# Designing a nanobody against a Hyphomicrobiales toxin

The target is a toxin from Hyphomicrobiales bacteria, or possibly one domain of it.

Target sequence: MSFRLTPAADDDVLAIYAHSKSTFGVRQAERYYQELVACFSVLADQPRMARQRLEFDPPFRAHFHASHVIAYIEAGQDILILRVFHAHQDWPNLM

The binding site includes strands carrying Arg4, Ile73, Ala75, Leu80, Leu82 and Arg83. It also takes in Pro7 in a helix, a loop bearing Asp57, Pro58 and Phe60, and the end of the chain at Leu94 and Met95.

Starting nanobody: EVQLVESGGGVVQPGGSLRLSCVASRITVALAVMAWYRQTPGNQRDWLATIYQFDIIKYADSVKGRFTVSRDNAKNTVYLQMNSLRPEDTALYYCRDFLQQYWGQGTLVTVSS

Here is the predicted structure of the unmutated complex.
Amino acid sequence: MSFRLTPAADDDVLAIYAHSKSTFGVRQAERYYQELVACFSVLADQPRMARQRLEFDPPFRAHFHASHVIAYIEAGQDILILRVFHAHQDWPNLM
Amino acid sequence: EVQLVESGGGVVQPGGSLRLSCVASRITVALAVMAWYRQTPGNQRDWLATIYQFDIIKYADSVKGRFTVSRDNAKNTVYLQMNSLRPEDTALYYCRDFLQQYWGQGTLVTVSS
């Protein structure tokens, strides 16, 4: 089981890294990035641990990790990460 | 700025086929998550199909096996091939950039009984 990111999710992760680096330094940014990637791997191994969000059409799964929301779908044996939002942004209106 | 323009709608007999097109400008279809919906008067839009990156495609149960979504990145276009059409498929059909919440104006499909 593995994960892949949409181009939009790639951009989200890069923005998170850049913000973390400028605010907390490169060591903290790298640490959080590794933590986030490990979280993607956990979700790939247990893709149904987050519920389907049926208020969206089509639905997707949302997993909260630290201050972020990972939006993803199941894609066969793997997952596709759609976006990584900040938990305090209005992410339901962005989908 | 962003435009999604649907076309290919028309009148068709039950059992017939149509191919809808959604031509995009100011976005790159290959990098987007594109979806098709339909709507009848007085009702909410119904999701039909979504094409993601890496050839990942999902269909609503109501159209699975009859409808096929595809894209042509060189033409920046998404297609909806509709086969075995039924009168209940009569609707206004929309394409959408799902991750950016942008919609086209729709194309009308009428399946006469």
């Amino acid at each position: 089981m593995s994960f892949r990111l949409t181009p939009a999710a790639d951009d989200d992760v890069l923005a998170i890294y850049a913000h973390s680096k400028s605010t907390f330094g490169v060591r903290q940014a790298e640490r959080y990035y590794q933590e986030l990637v490990a979280c993607f791997s956990v979700l790939a191994d247990q893709p149904r641990m987050a519920r389907q969000r049926l208020e969206f059409d089509p639905p997707f799964r949302a997993h909260f990790h630290a201050s972020h929301v990972i939006a993803y779908i199941e894609a066969g044996q793997d997952i596709l990460i759609l976006r990584v939002f900040h938990a305090h942004q209005d992410w339901p209106n962005l989908m | 700025e962003v435009q999604l323009v649907e076309s290919g709608g028309g009148v068709v007999q039950p059992g017939g086929s149509l191919r809808l097109s959604c031509v995009a400008s100011r976005i790159t279809v290959a990098l987007a998550v594109m979806a098709w919906y339909r709507q009848t008067p007085g009702n909410q839009r119904d999701w039909l199909a979504t094409i993601y990156q890496f050839d990942i495609i999902k269909y609503a149960d109501s159209v699975k096996g009859r409808f096929t979504v595809s894209r042509d990145n060189a033409k920046n276009t998404v297609y909806l091939q509709m086969n075995s059409l039924r009168p209940e498929d009569t609707a206004l059909y929309y394409c959408r950039d799902f991750l950016q919440q942008y919609w086209g104006q729709g194309t009308l499909v009428t399946v006469s009984s």

Both chains are numbered sequentially, without an antibody numbering scheme. Initially, the binder's CDR1 touches Pro7, CDR2 covers the strands, framework residues meet Asp57, and CDR3 reaches Pro58 and the target's tail. All structures and effects on binding described here come from computation, not from laboratory measurement. Each candidate makes one replacement in the current lead, the best design so far, and is compared with it.

## Arg96 to Trp

The predicted verdict on Arg96 to Trp is a large loss. This CDR3 arginine only grazes the target's Asp57 and Met95, yet with tryptophan the binder has no reliable placement. A positive charge may suit the neighborhood of an aspartate and the chain's end, or the bulky ring may not fit. Arginine stays.

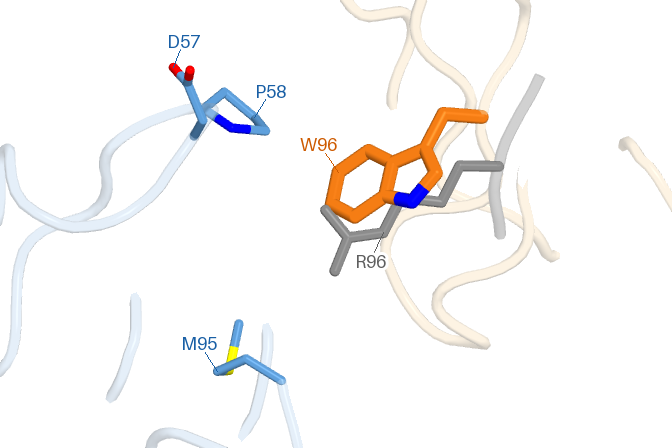
Arg96 to Trp near the target's Asp57, Pro58 and Met95, with the old side chain gray, the new one orange and target residues blue. Only one of the repeated predictions is pictured each time, with dashes for its possible hydrogen bonds; the text goes by what most predictions agree on, which may be fewer bonds.

## Ile56 to Tyr

With Ile56 to Tyr, the modelled grip on the target loosens sharply. In CDR2, isoleucine rests against the target's Ala75 and Leu80, while the tyrosine candidate finds no convincing binding position. This nonpolar patch probably suits a compact hydrocarbon better than a long ring with a polar tip, and isoleucine is retained.

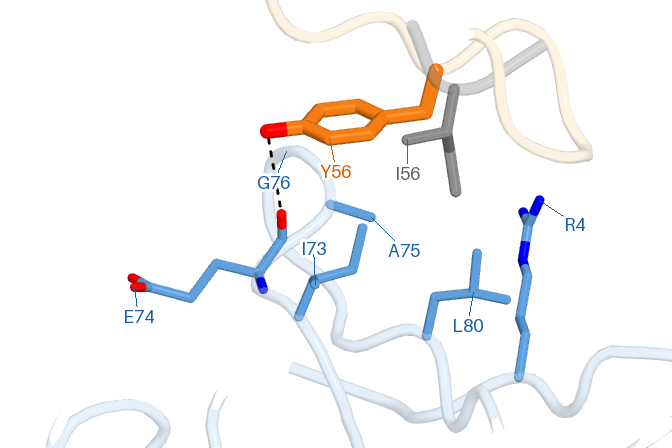
Ile56 to Tyr, with the target's Ile73, Glu74, Ala75 and Leu80.

## Gln100 to Lys

Gln100 to Lys is likely an improvement, according to the prediction. The CDR3 glutamine has no lasting contact with the target, and lysine lies near the target's Arg83. Like charges should repel, so the contacts do not explain the gain. The candidate becomes the current lead.

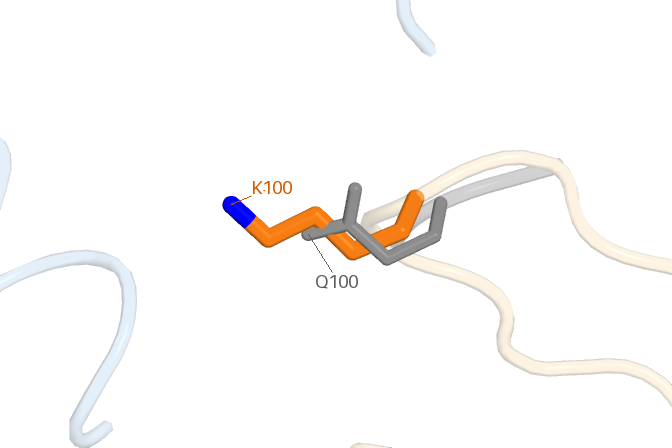
Gln100 to Lys, with no target residue near enough to be drawn.

## Gln101 to Phe

Carrying Gln101 to Phe, the binder is expected to bind less well than the current lead. This CDR3 glutamine lies against the target's Leu94 and Met95, and phenylalanine touches both as well as Asn93. Broader contact need not help: an amide can hydrogen-bond to the tail's backbone, as it does in the starting design, whereas a phenyl ring cannot. Glutamine remains.

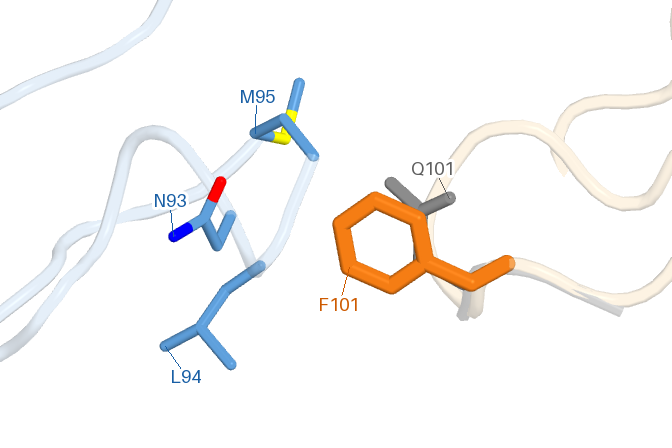
Gln101 to Phe beside the target's Asn93, Leu94 and Met95.

## Tyr52 to Trp

The Tyr52 to Trp form is predicted to perform far worse than the current lead. From CDR2, tyrosine sits on a hydrophobic cluster formed by the target's Ile73, Leu80 and Leu82. With tryptophan, no dependable arrangement of the complex emerges. The larger double ring may be unable to reproduce tyrosine's fit, and the replacement is dropped.

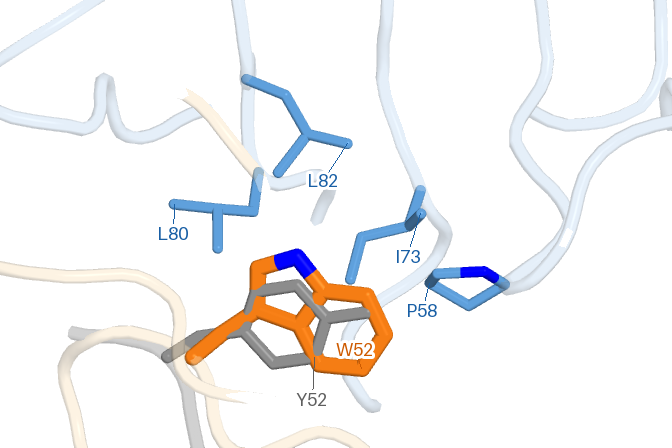
Tyr52 to Trp among the target's Pro58, Ile73, Leu80 and Leu82.

## Leu31 to Ser

Owing to Leu31 to Ser, the modelled complex strengthens. Both side chains touch the target's Pro7 from CDR1, so no new partner accounts for the gain. Perhaps a smaller, polar residue can make this contact without leaving hydrophobic surface exposed to water. Ser31 joins Lys100 in the current lead.

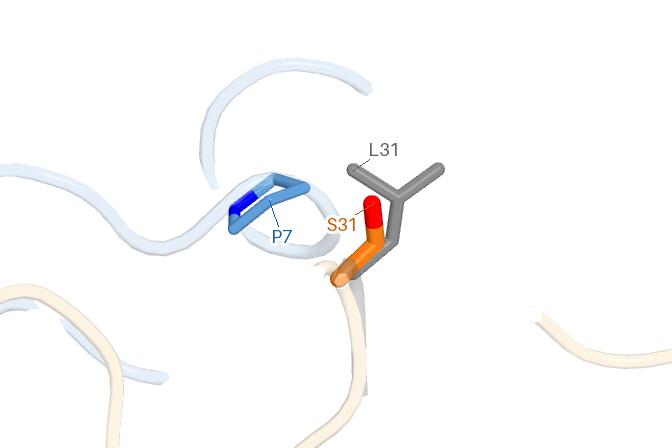
Leu31 to Ser next to the target's Pro7.

## Phe54 to Met

For Phe54 to Met, the computed verdict is a heavy loss. The CDR2 phenylalanine spans the target's Arg4 and Leu80, but methionine holds only Arg4. Elsewhere, the binder's Ile56 also loses Leu80 and its Trp47 loses a backbone hydrogen bond to Asp57, although its Thr50 gains contact with Pro58. A flexible chain seems a poor substitute for a flat ring, so phenylalanine stays.

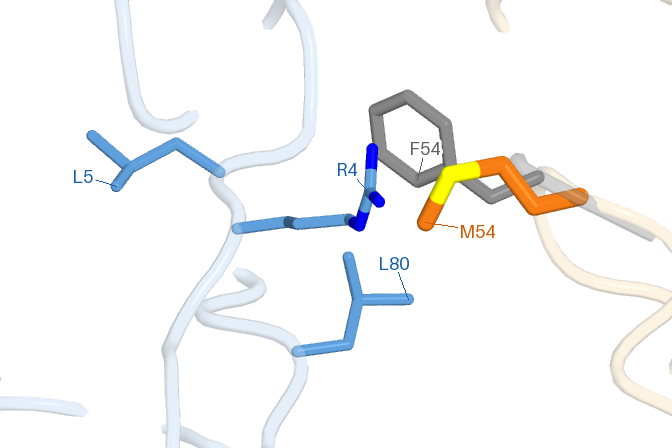
Phe54 to Met, with the target's Arg4, Leu5 and Leu80.

## Phe54 to Tyr

With Phe54 to Tyr, the predicted grip neither tightens nor loosens appreciably. Tyrosine preserves the packing against the target's Arg4 and Leu80 and adds a hydrogen bond to the backbone of Leu5. That bond may merely repay the cost of taking the hydroxyl out of water. The current lead keeps phenylalanine.

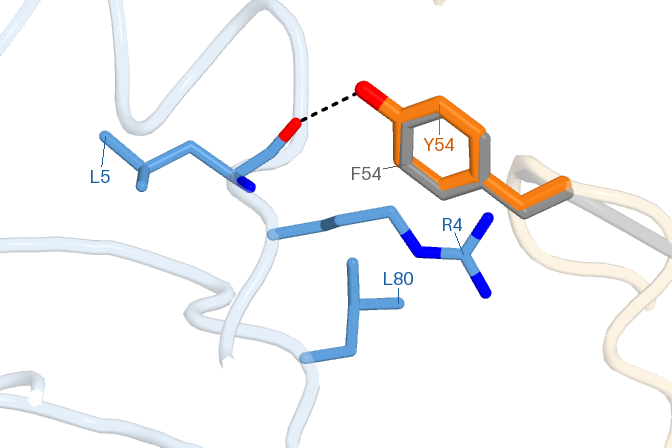
Phe54 to Tyr alongside the target's Arg4, Leu5 and Leu80.

## Phe54 to Leu

Phe54 to Leu is likely a major setback for computed binding. Like methionine, leucine keeps the target's Arg4 but loses Leu80. The binder's Trp47 and Gln101 also lose their hydrogen bonds to Asp57 and Met95, respectively. Together, the replacements at 54 suggest that hydrophobicity is insufficient and that an aromatic ring is needed to bridge Arg4 and Leu80. Leucine is set aside.

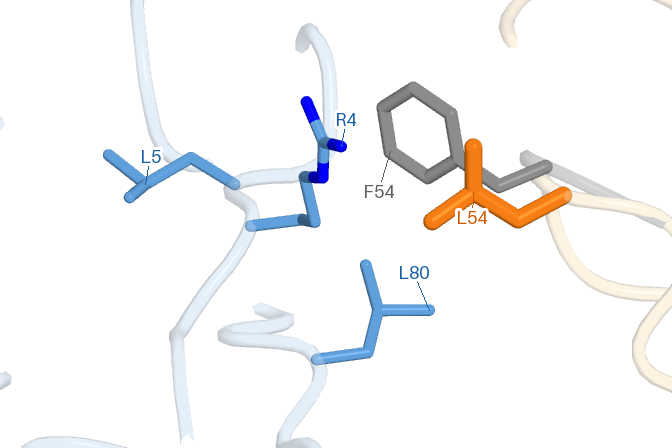
Phe54 to Leu near the target's Arg4, Leu5 and Leu80.

## Phe98 to Lys

Carrying Phe98 to Lys, the binder is severely impaired in predicted binding. In CDR3, phenylalanine nestles against the target's Pro58 and Met95, whereas the lysine candidate cannot be placed with confidence. Trading a ring for a charged chain on these nonpolar residues is probably costly, and phenylalanine is kept.

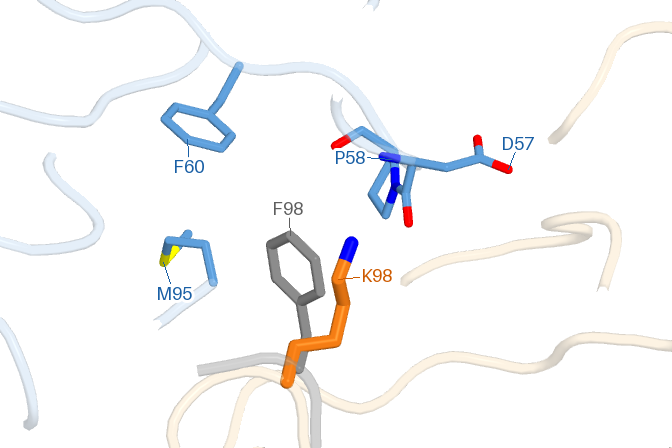
Phe98 to Lys, laid onto the earlier design's pose, with the target's Asp57, Pro58, Phe60 and Met95.

## Ser31 to Asn

Against the target, the Ser31 to Asn form is expected to perform on a par with the current lead. Asparagine touches the target's Pro7 just as serine does, consistent with this CDR1 position accepting more than one small polar residue. With no clear advantage to changing, serine remains.

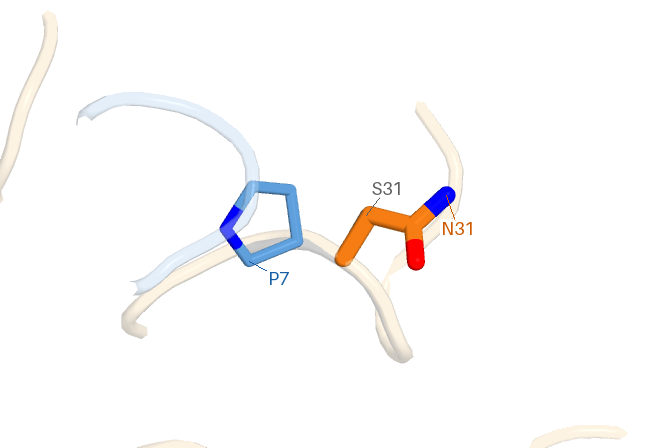
Ser31 to Asn beside the target's Pro7.

## Tyr52 to Phe

Owing to Tyr52 to Phe, the computed complex weakens greatly. The ring still contacts the target's Ile73, Leu80 and Leu82, but the binder's Trp47 loses its backbone hydrogen bond to Asp57. Tyrosine's hydroxyl has no evident bonding partner on the target, so the contacts leave the size of the loss unexplained. Given the tryptophan result, both ring shape and hydroxyl may matter. Tyrosine stays.

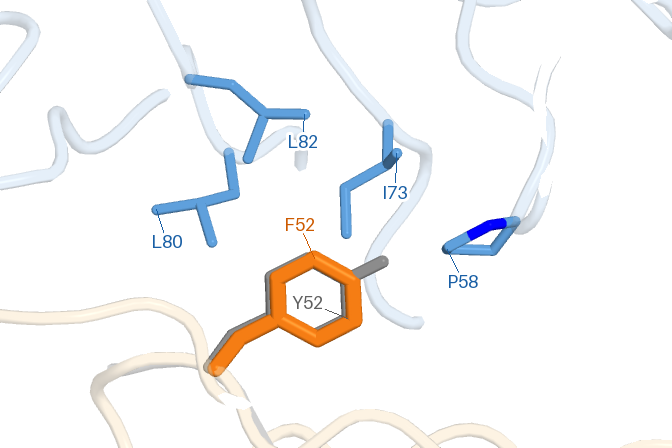
Tyr52 to Phe, with the target's Pro58, Ile73, Leu80 and Leu82.

## Ser31 to Pro

The modelled verdict on Ser31 to Pro is a loss. Contact with the target's Pro7 persists, but the binder's Gln101 no longer hydrogen-bonds to the backbone of Met95. Proline is nonpolar and, unlike serine or asparagine, locks the backbone, which could disturb CDR1 and shift the binder. It is not carried forward.

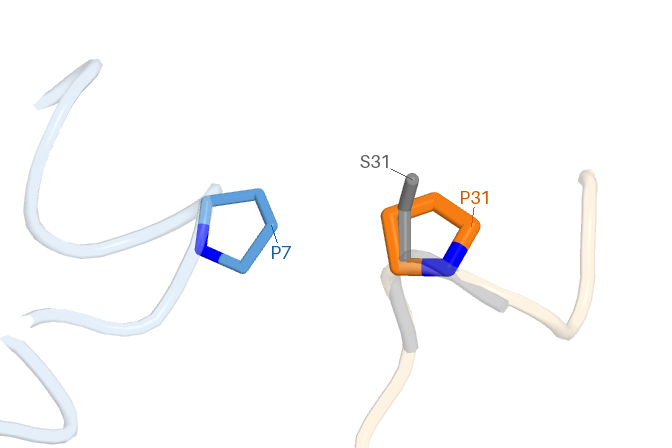
Ser31 to Pro by the target's Pro7.

## Thr50 to Ile

With Thr50 to Ile, the predicted grip tightens. This CDR2 threonine only brushes the target's Pro58, while isoleucine settles against it. Isoleucine keeps threonine's branching but is larger and has no hydroxyl, which plausibly suits the proline ring. The gain comes even though the binder's Tyr37 loses its packing against Asp57 and its Gln101 loses a hydrogen bond to the Leu94 backbone. Ile50 enters the current lead.

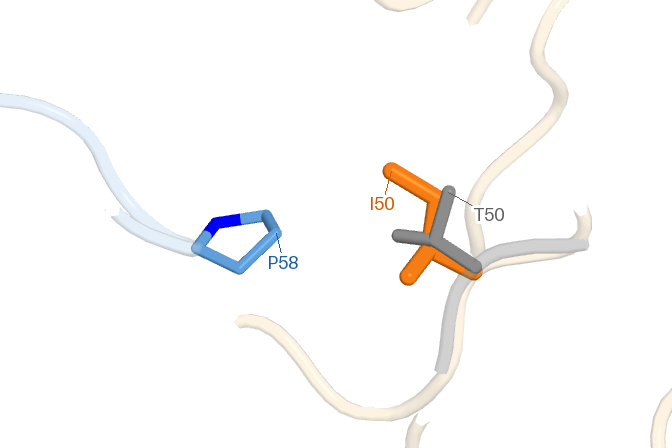
Thr50 to Ile next to the target's Pro58.

## Phe98 to Tyr

Phe98 to Tyr is likely a wash for predicted binding. In the current lead, phenylalanine contacts the target's Pro58, Phe60 and Met95. Tyrosine keeps Pro58 and Met95, gives up Phe60 and forms a hydrogen bond to the Pro58 backbone. These changes may offset each other, and the contrast with lysine suggests that the ring matters most. Phenylalanine is retained.

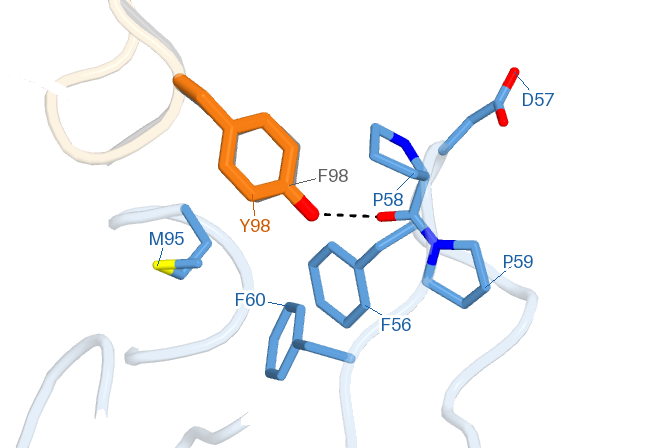
Phe98 to Tyr among the target's Asp57, Pro58, Phe60 and Met95.

## Gln53 to Arg

Carrying Gln53 to Arg, the binder is expected to bind far more weakly than the current lead. The CDR2 glutamine lies against the target's Thr6 and Pro7, but arginine keeps only Pro7. The binder's Ile56 also loses Leu80, although its Gln101 regains the hydrogen bond to Leu94. The longer, charged side chain may unsettle CDR2 on the strands, and glutamine stays.

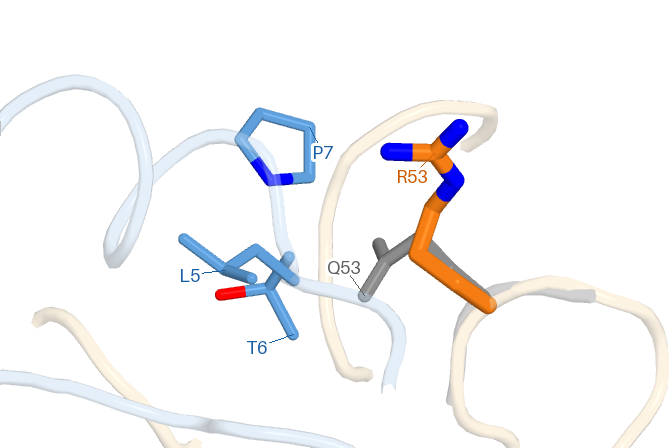
Gln53 to Arg near the target's Leu5, Thr6 and Pro7.

## The final design

The best design overall combines Leu31 to Ser, Thr50 to Ile and Gln100 to Lys. It is predicted to bind far better than the starting nanobody, with a confidently modelled interface.

Final sequence: EVQLVESGGGVVQPGGSLRLSCVASRITVASAVMAWYRQTPGNQRDWLAIIYQFDIIKYADSVKGRFTVSRDNAKNTVYLQMNSLRPEDTALYYCRDFLKQYWGQGTLVTVSS

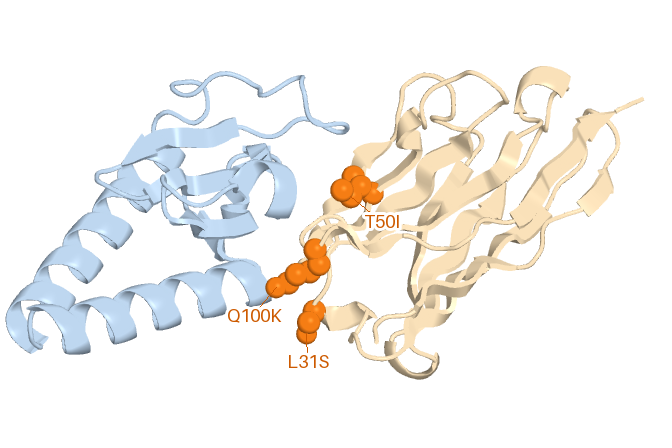
The final complex, with the target pale blue, the binder pale orange and side chains that differ from the start as orange spheres.

## What this target wants from a binder

On the target's strands, the predictions favor a closely fitted CDR2: Tyr52 on Ile73, Leu80 and Leu82, phenylalanine or tyrosine at 54 across Arg4 and Leu80, and compact Ile56 on Ala75 and Leu80. Near the target's Pro7, they favor Gln53 and a small polar residue at 31.

Around the target's Pro58 and tail, they favor hydrophobic Ile50 and phenylalanine or tyrosine at 98, with Arg96 and Gln101 hydrogen-bonding to the Met95 backbone. Lys100 is preferred to glutamine for reasons that remain unclear. The binder's Tyr37, Trp47, Lys58 and Leu99 also make hydrogen bonds to the target, though their importance is untested.

The predictions argue against bulky rings at 56, 96 and 101, tryptophan or phenylalanine at 52, aliphatic chains at 54, positive charge at 53 or 98, and leucine or proline at 31. An extra hydrogen bond or a broader contact does not by itself improve predicted binding, and preserving the fit across the whole site appears to matter more.